The target is the Letm1 RBD domain of human mitochondrial LETM2 (LETM1 domain-containing protein LETM2): KKMAVKLELAKFLQETMTEMARRNRAKMGDASTQLSSYVKQVQTGHKPSTKEIVRFSKLFEDQLALEHLDRPQLVALCKLLELQTFGTNNLLRFQLLMKLKSIKADDEIIAKEGVTALSVSELQAACRARGMRSLGLTEEQLRQQLTEWQDLHLKENVPPSLLLLSRTFYLIDVKPKPIEIPLSGEAPKTDILVELPTFTESKENMVDLAPQLKGTKD

The starting design is an 84-residue minibinder: SQAEFFQRLLRKALKAHDRVMSILKEKDTESAENALIKVFRLILMVLFAFRFSSPEDDDEESNEVVEELVEEQAEEAVEEAEAN

Folding the sequences together gives this model.
């Protein structure tokens, strides 16, 4: 009798898991059909509708969450948010989780006080913290960016990992900015002498002559 | 143009999505399900980038790199779906 009850329970669990898998596949097939149709509509020349993108993002909301990203995506998000990219995948996910919680808390505060209450420097910091362009923009452009972020994140409940991932495309610009040492310098045993210039070498001449005026003209 | 750029990205991602969906219908495997989620995410990323694109982001050299990345991710998803 105990064995019969255990066997009956095992059958129930197996049948439940089979039905859950079948429903998930049907849901995926329906979503795939809708997405294909929508993308074909977008290909007629219009920008995508925010409403439709949000609708599709919610069809697999749990599967689009941070814990399902692989390492290349985790590294891209860390770079976007100016976090360190060394460590295990779990360390990267933890850093991102903490950062996303911080961003959400800040978004809730900003929503209560209003985006218009932020100074230019506060707008720049908020945009930078969310991986958005913060330099070379007017105050109104900064405000518009942040407002769009808040609408998507707080009002539409779009997963922030998805919002941030769409911005990582611009981080893979591989234009070499690092100074590449000439080939003749690769082999020298002078790492000890050259590699460690003292940072106390910031003698005079480090005059802070950044342009005082942003020469923005209409 | 920037719109043509995003349309090319969508075309590549949709092609991979349809291929993965076809594989999933043929083989109901966890790898095919994972691949479908990855391509679904890729399409959403491109749609968001398109919707919120601005002229300041339009740079031919950067766009070429992004297009290669999307193609790589699309190809990886199809390969994952075909595995096993």
């Amino acid at each position: 009798k105990k064995m019969a009850v255990k066997l009956e329970l095992a059958k129930f669990l197996q049948e439940t898991m089979t039905e859950m898998a079948r429903r998930n596949r049907a849901k995926m097939g329906d979503a795939s059909t809708q997405l294909s149709s929508y993308v074909k509509q977008v290909q007629t020349g219009h920008k995508p509708s925010t409403k439709e993108i949000v609708r599709f993002s919610k069809l697999f909301e749990d599967q689009l969450a941070l814990e399902h990203l692989d390492r290349p995506q985790l590294v891209a998000l860390c770079k976007l948010l100016e976090l360190q990219t060394f460590g295990t995948n779990n360390l990267l996910r933890f850093q991102l989780l903490m950062k996303l919680k911080s961003i959400k808390a800040d978004d809730e505060i900003i929503a209560k006080e209003g985006v218009t209450a932020l100074s230019v420097s506060e707008l720049q910091a908020a945009c930078r913290a969310r991986g958005m362009r913060s330099l070379g923009l007017t105050e109104e452009q900064l405000r518009q960016q942040l407002t769009e972020w808040q609408d998507l994140h707080l009002k539409e409940n779009v997963p922030p990992s998805l919002l941030l991932l769409s911005r990582t495309f611009y981080l893979i610009d591989v234009k070499p900015k690092p100074i590449e040492i000439p080939l003749s310098g690769e082999a020298p045993k002078t790492d000890i002498l050259v590699e460690l210039p003292t940072f106390t070498e910031s003698k005079e001449n480090m005059v802070d002559l950044a342009p005082q005026l942003k020469g923005t003209k209409d | 143009s920037q719109a043509e750029f995003f349309q090319r990205l969508l075309r590549k991602a949709l092609k991979a999505h349809d291929r993965v969906m076809s594989i999933l219908k043929e083989k109901d495997t966890e790898s095919a399900e994972n691949a479908l989620i990855k391509v679904f995410r890729l399409i959403l990323m491109v749609l968001f980038a398109f919707r919120f694109s601005s002229p300041e982001d339009d740079d031919e050299e950067s766009n070429e790199v992004v297009e290669e990345l999307v193609e790589e991710q699309a190809e990886e998803a199809v390969e994952e779906a075909e595995a096993n």

The binder's second helix lies along a largely nonpolar site that includes target Leu35, Phe56, Leu162 and Phe169. Its first helix meets the target from Ser32 to Gln43, and its third sits by target Phe169 and Ile172. Every structure and effect described here is computed rather than measured. Each trial is compared with the reference, meaning the best design so far.

Does the pair of edits L36M and I37M loosen the binder's hold on the target?

Prediction: No, the modelled hold is about the same. On the second helix, binder Leu36 rests against target Met28, which the new Met36 only grazes. Binder Met37 reaches Met28 while keeping the contact that Ile37 has with target Gln63, so the two flexible side chains may simply trade contacts. The starting design remains the reference.

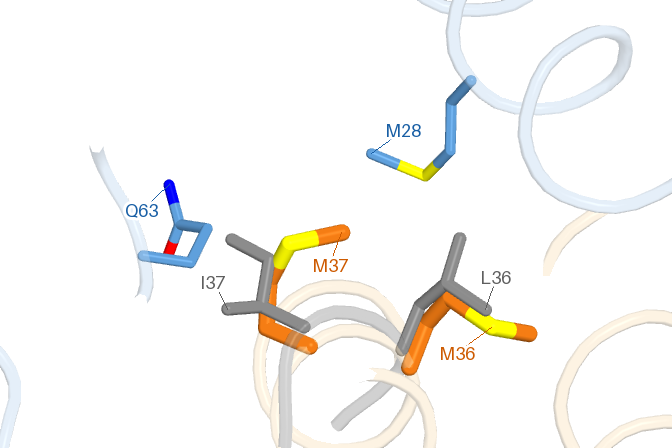
L36M and I37M, with old side chains in gray, new ones in orange, and target Met28 and Gln63 in blue. Only one of the repeated predictions is pictured each time, with dashes for its possible hydrogen bonds; some don't hold up in repeat predictions, and the text doesn't count them.

What does E33F do to binding?

Prediction: It is expected to enhance binding. Binder Glu33, early in the second helix, touches target Met28, whereas Phe33 lies against both Met28 and target Arg25. An aromatic ring probably covers the methionine and the arginine's long side chain better than a carboxylate, which prefers water. E33F is carried forward.

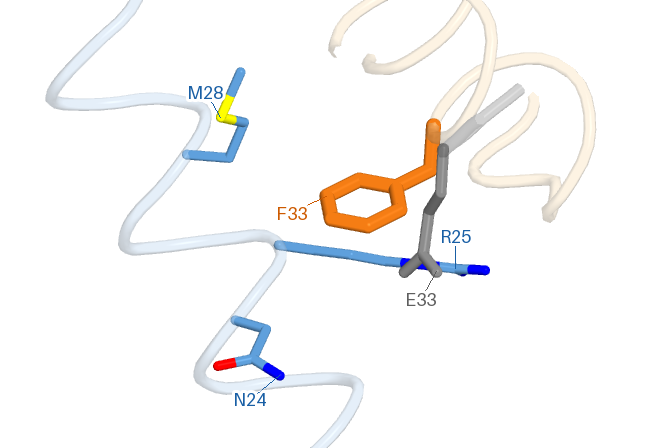
E33F with target Asn24, Arg25 and Met28.

What is the binding outcome of F40I, V46I and F50Y together?

Prediction: An improvement in computed binding. All three sit on the second helix. Binder Ile40 keeps the contacts of Phe40 with target Ser32 and Leu35, gives up Met28, Ala31 and Phe56, and reaches Phe60. Binder Ile46 stays on target Phe169, while binder Tyr50 keeps target Val42 and Pro48 but leaves Lys47. The contacts offer no clear explanation, and no single edit can take the credit. All three join the reference.

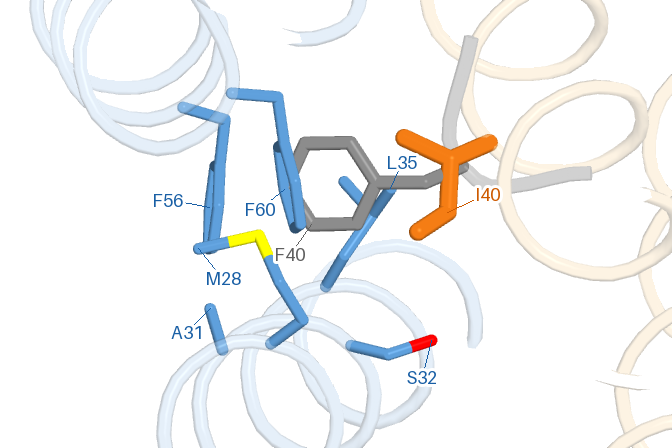
F40I with target Met28, Ala31, Ser32, Leu35, Phe56 and Phe60.

Does the variant with Y50F and S62M gain or lose affinity?

Prediction: It loses predicted affinity. Binder Phe50 regains target Lys47, and on the third helix Met62 reaches target Tyr170 and Val174, where Ser62 has no lasting partner. Meanwhile, binder Ile46 loses target Phe169. Either the missing hydroxyl or the added bulk at position 62 could be responsible, and neither edit is kept.

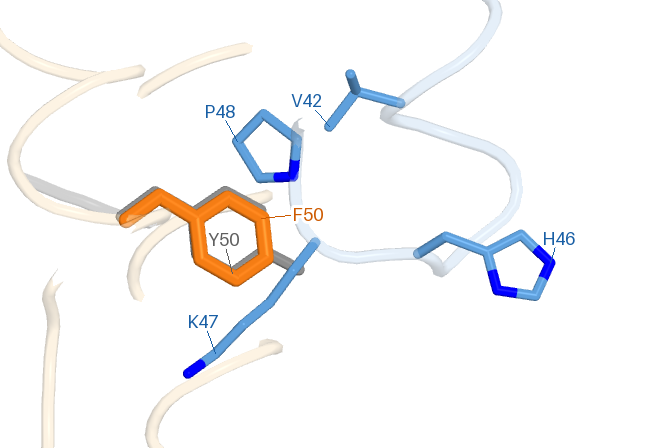
Y50F with target Val42, His46, Lys47 and Pro48.

Does V66I favour or disfavour binding?

Prediction: It does neither to any clear degree in the model. Binder Val66, on the third helix, leans on target Phe169, and isoleucine's extra carbon also reaches target Ile172. That gain may be offset on the second helix, where binder Leu44 and Phe48 lose target Phe56 and Ser57, respectively. Val66 stays.

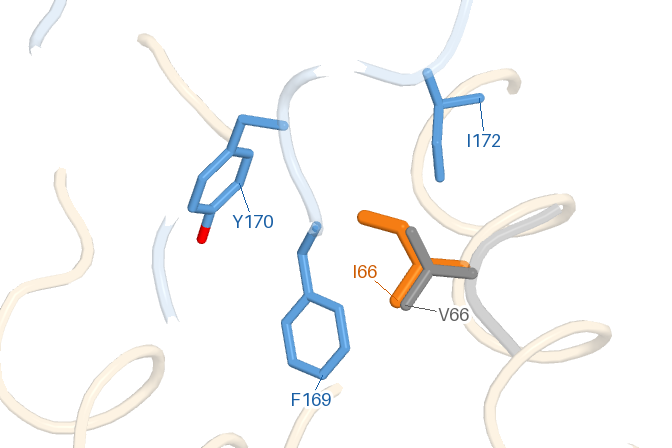
V66I with target Phe169, Tyr170 and Ile172.

How is V66Y expected to bind relative to the reference?

Prediction: Binding is likely impaired. Binder Tyr66 meets target Thr168 and Leu171 in place of Phe169, and the whole binder shifts. Distant contacts go too, including that of binder Phe33 with target Arg25. Since isoleucine is tolerated here, the ring is probably too large for the space. The edit is dropped.

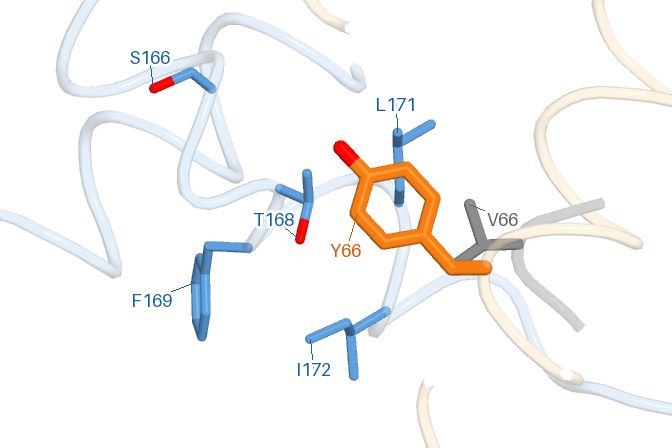
V66Y with target Thr168, Phe169, Leu171 and Ile172.

Do M45I and V65A reduce how well the binder holds on?

Prediction: No, the modelled hold becomes slightly firmer. Binder Ile45, on the second helix, touches the same target residues as Met45: Leu165, Ser166 and Phe169. On the third helix, position 65 only brushes the target before and after, while binder Leu69 picks up target Val174. A stiffer, branched side chain may suit position 45, or alanine may let the third helix settle, but the trial cannot separate these. Both edits are carried forward.

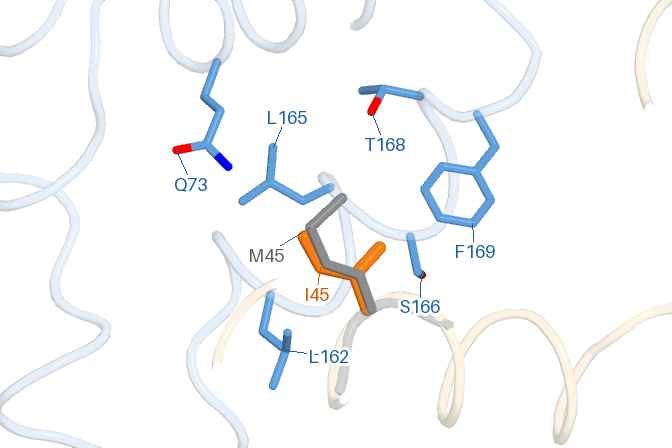
M45I with target Leu162, Leu165, Ser166 and Phe169.

What effect does I40Y have on binding?

Prediction: It leaves computed binding about unchanged. Like Ile40, binder Tyr40 touches target Ser32 and Leu35. It exchanges target Phe60 for Met28 and Ala31 and hydrogen bonds to the backbone of target Phe56. That bond may only repay the cost of taking a hydroxyl out of water. The reference keeps Ile40.

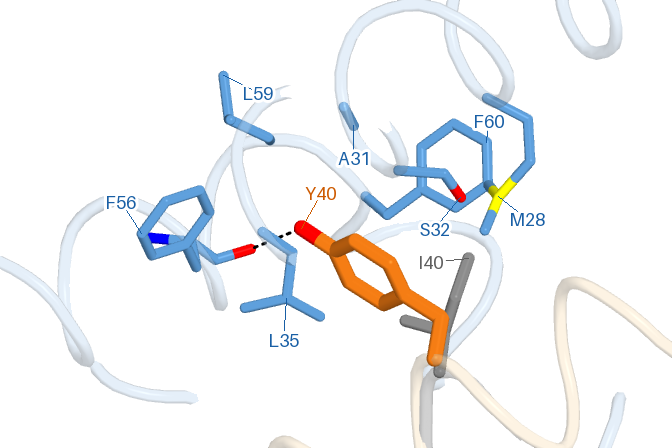
I40Y with target Met28, Ala31, Ser32, Leu35, Phe56 and Phe60.

What is the outcome of D57E for binding?

Prediction: No meaningful shift is expected. Binder Asp57, in the loop before the third helix, forms a salt bridge with target Arg133 and rests on target Tyr170. The longer Glu57 gives up the bridge but stays on Tyr170 and hydrogen bonds to it, apparently an even exchange. Asp57 is retained.

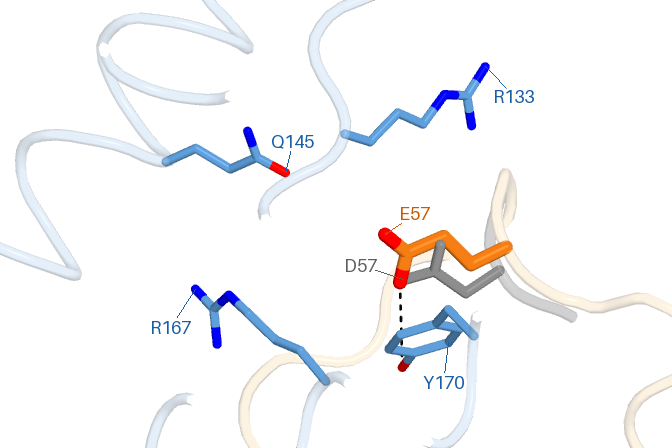
D57E with target Arg133, Gln145, Arg167 and Tyr170.

Is affinity gained or lost with F52S?

Prediction: A little predicted affinity is lost. Binder Phe52, at the end of the second helix, covers target Glu148 and Leu152, while the small, polar Ser52 finds no stable contact. A new salt bridge from binder Arg51 to target Glu148 may soften the loss. Phe52 stays.

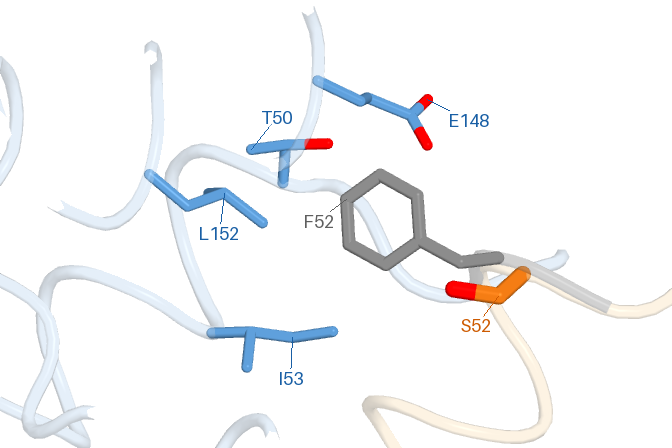
F52S with target Thr50, Ile53, Glu148 and Leu152.

Is binding favoured or disfavoured by I45F?

Prediction: Modelled binding is strongly disfavoured. Binder Ile45 sits among target Leu165, Ser166 and Phe169, but Phe45 leaves all three for target Tyr170 and Leu171. Binder Arg41 also moves off target Leu64. A space that accepts methionine or isoleucine seems unable to take a rigid ring without disturbing its surroundings. The edit is discarded.

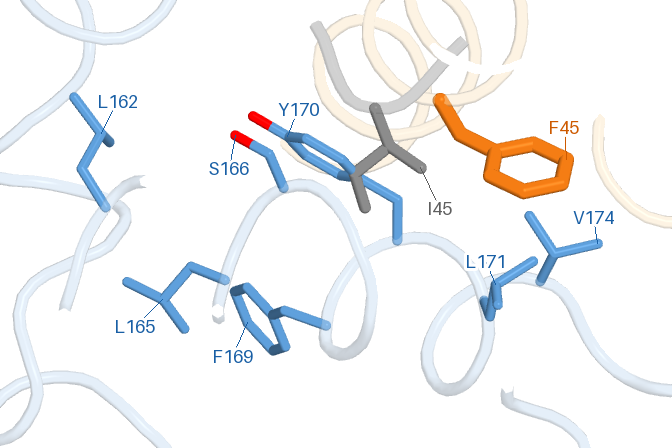
I45F with target Leu165, Ser166, Phe169, Tyr170 and Leu171.

What binding is expected from I45H, F48T and L69E, compared with the reference?

Prediction: It is likely to be severely impaired. Of the target partners of Ile45, binder His45 keeps only Leu165. Binder Phe48 spans target Ile53, Ser57, Val158, Leu162 and Leu163, whereas Thr48 reaches just Leu162 and Ser166. On the third helix, binder position 69 moves from target Val174 to Ile172. Each edit puts a polar group against largely nonpolar surface, a plausible cause, though their shares are unknown. None is kept.

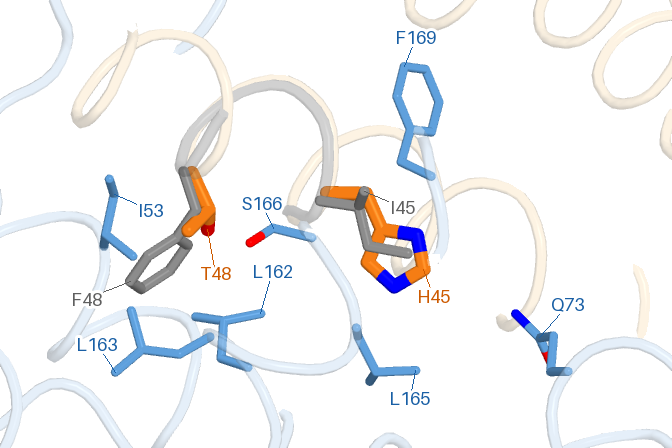
F48T and I45H with target Ile53, Leu162, Leu163, Leu165, Ser166 and Phe169.

Does L69M weaken the binder's hold?

Prediction: No, the computed hold is essentially unaffected. Binder Leu69 touches target Val174, while Met69 lies against target Phe169 and Ile172. One nonpolar contact seems to substitute for another, and the reference keeps its leucine.

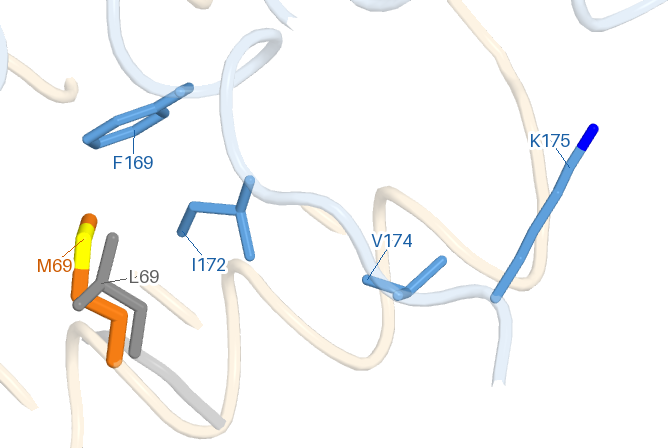
L69M with target Phe169, Ile172, Val174 and Lys175.

What do L14M, I45H and L69F do to binding?

Prediction: They are expected to impair it. On the first helix, binder Met14 keeps target Ser36 and Val39 but loses Lys40. Binder His45 stays on target Phe169 and replaces its other packing with hydrogen bonds to target Thr168 and the Leu165 backbone. Binder Phe69 trades target Val174 for Phe169 and Ile172. Both trials with His45 fare worse, suggesting that polarity is unwelcome there, although that edit is never tested alone. The reference stands.

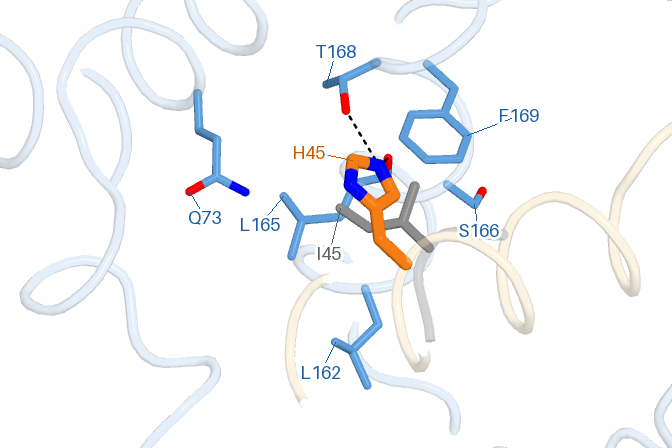
I45H with target Leu165, Ser166, Thr168 and Phe169.

How does binding turn out with R41K and V66I?

Prediction: There is no meaningful shift in the model. Binder Arg41, on the second helix, lies against target Leu64 and Leu69 and hydrogen bonds to target Gln73 and the His68 backbone. Lys41 bonds to the backbones of target Gln63 and His68, perhaps an adequate substitute. Binder Ile66 adds target Tyr170 to Phe169. Neither edit is adopted.

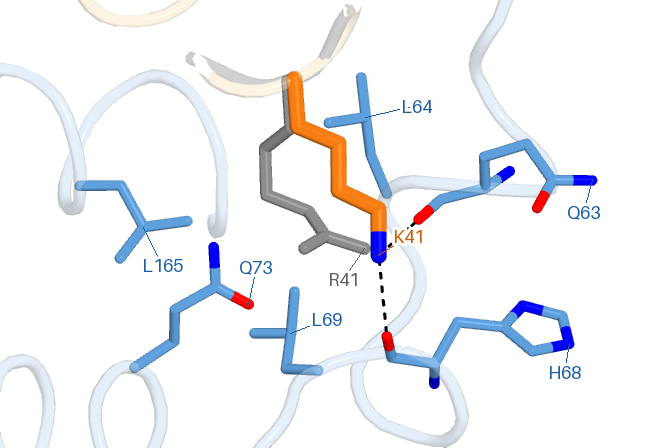
R41K with target Gln63, Leu64, His68, Leu69 and Gln73.

Does the variant carrying R41I, I46V and R51K gain or lose affinity?

Prediction: Neither, as predicted affinity is about level. Binder Ile41 keeps only target Leu64 and lacks the arginine's hydrogen bonds, which suggests they are dispensable in this combination. Binder Val46 still meets target Phe169. Binder Lys51 stays against target Pro48 and Ile53, bonding to the Pro48 backbone where Arg51 bonds to target Thr50. The reference is unchanged.

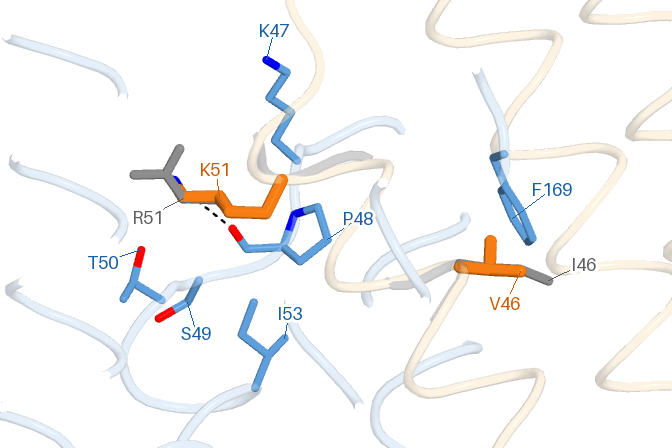
R51K and I46V with target Pro48, Thr50, Ile53 and Phe169.

Which design comes out best overall?

It carries E33F, F40I, M45I, V46I, F50Y and V65A, and is predicted to bind far better than the start, with a confidently modelled interface: SQAEFFQRLLRKALKAHDRVMSILKEKDTESAFNALIKVIRLILIILFAYRFSSPEDDDEESNEAVEELVEEQAEEAVEEAEAN

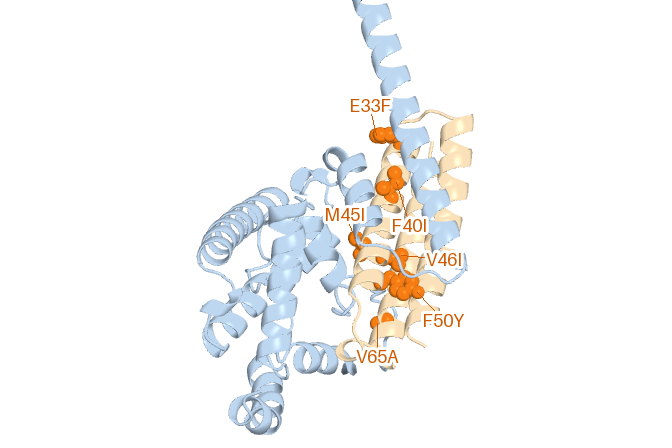
The final complex, with the target in pale blue, the binder in pale orange and the side chains that differ from the start as orange spheres.

What does this target want from a binder?

The predictions favour a nonpolar second helix with side chains sized to the site. Binder Phe33 covers target Met28, the one gain traced to a single edit. Binder Ile40, Ile43 and Leu44 gather around target Leu35, binder Phe48 fills the patch by target Ile53 and Leu162, and binder Phe52 adds a little at target Leu152. Tyr50 is the preferred form of its position, though only on evidence from combined edits.

Around target Phe169, the predictions favour medium-sized aliphatic side chains, as in binder Ile45, Ile46 and Val66. They allow more latitude elsewhere on the binder: tyrosine at 40, lysine or isoleucine at 41, lysine at 51, glutamate at 57 and methionine at 69 all appear in variants that match the reference.

They argue against phenylalanine at binder position 45, tyrosine at 66 and, mildly, serine at 52. Less certainly, they disfavour polar side chains at 45 and 48. Extra contacts or hydrogen bonds do not by themselves improve predicted binding, and preserving the nonpolar fit appears to matter more.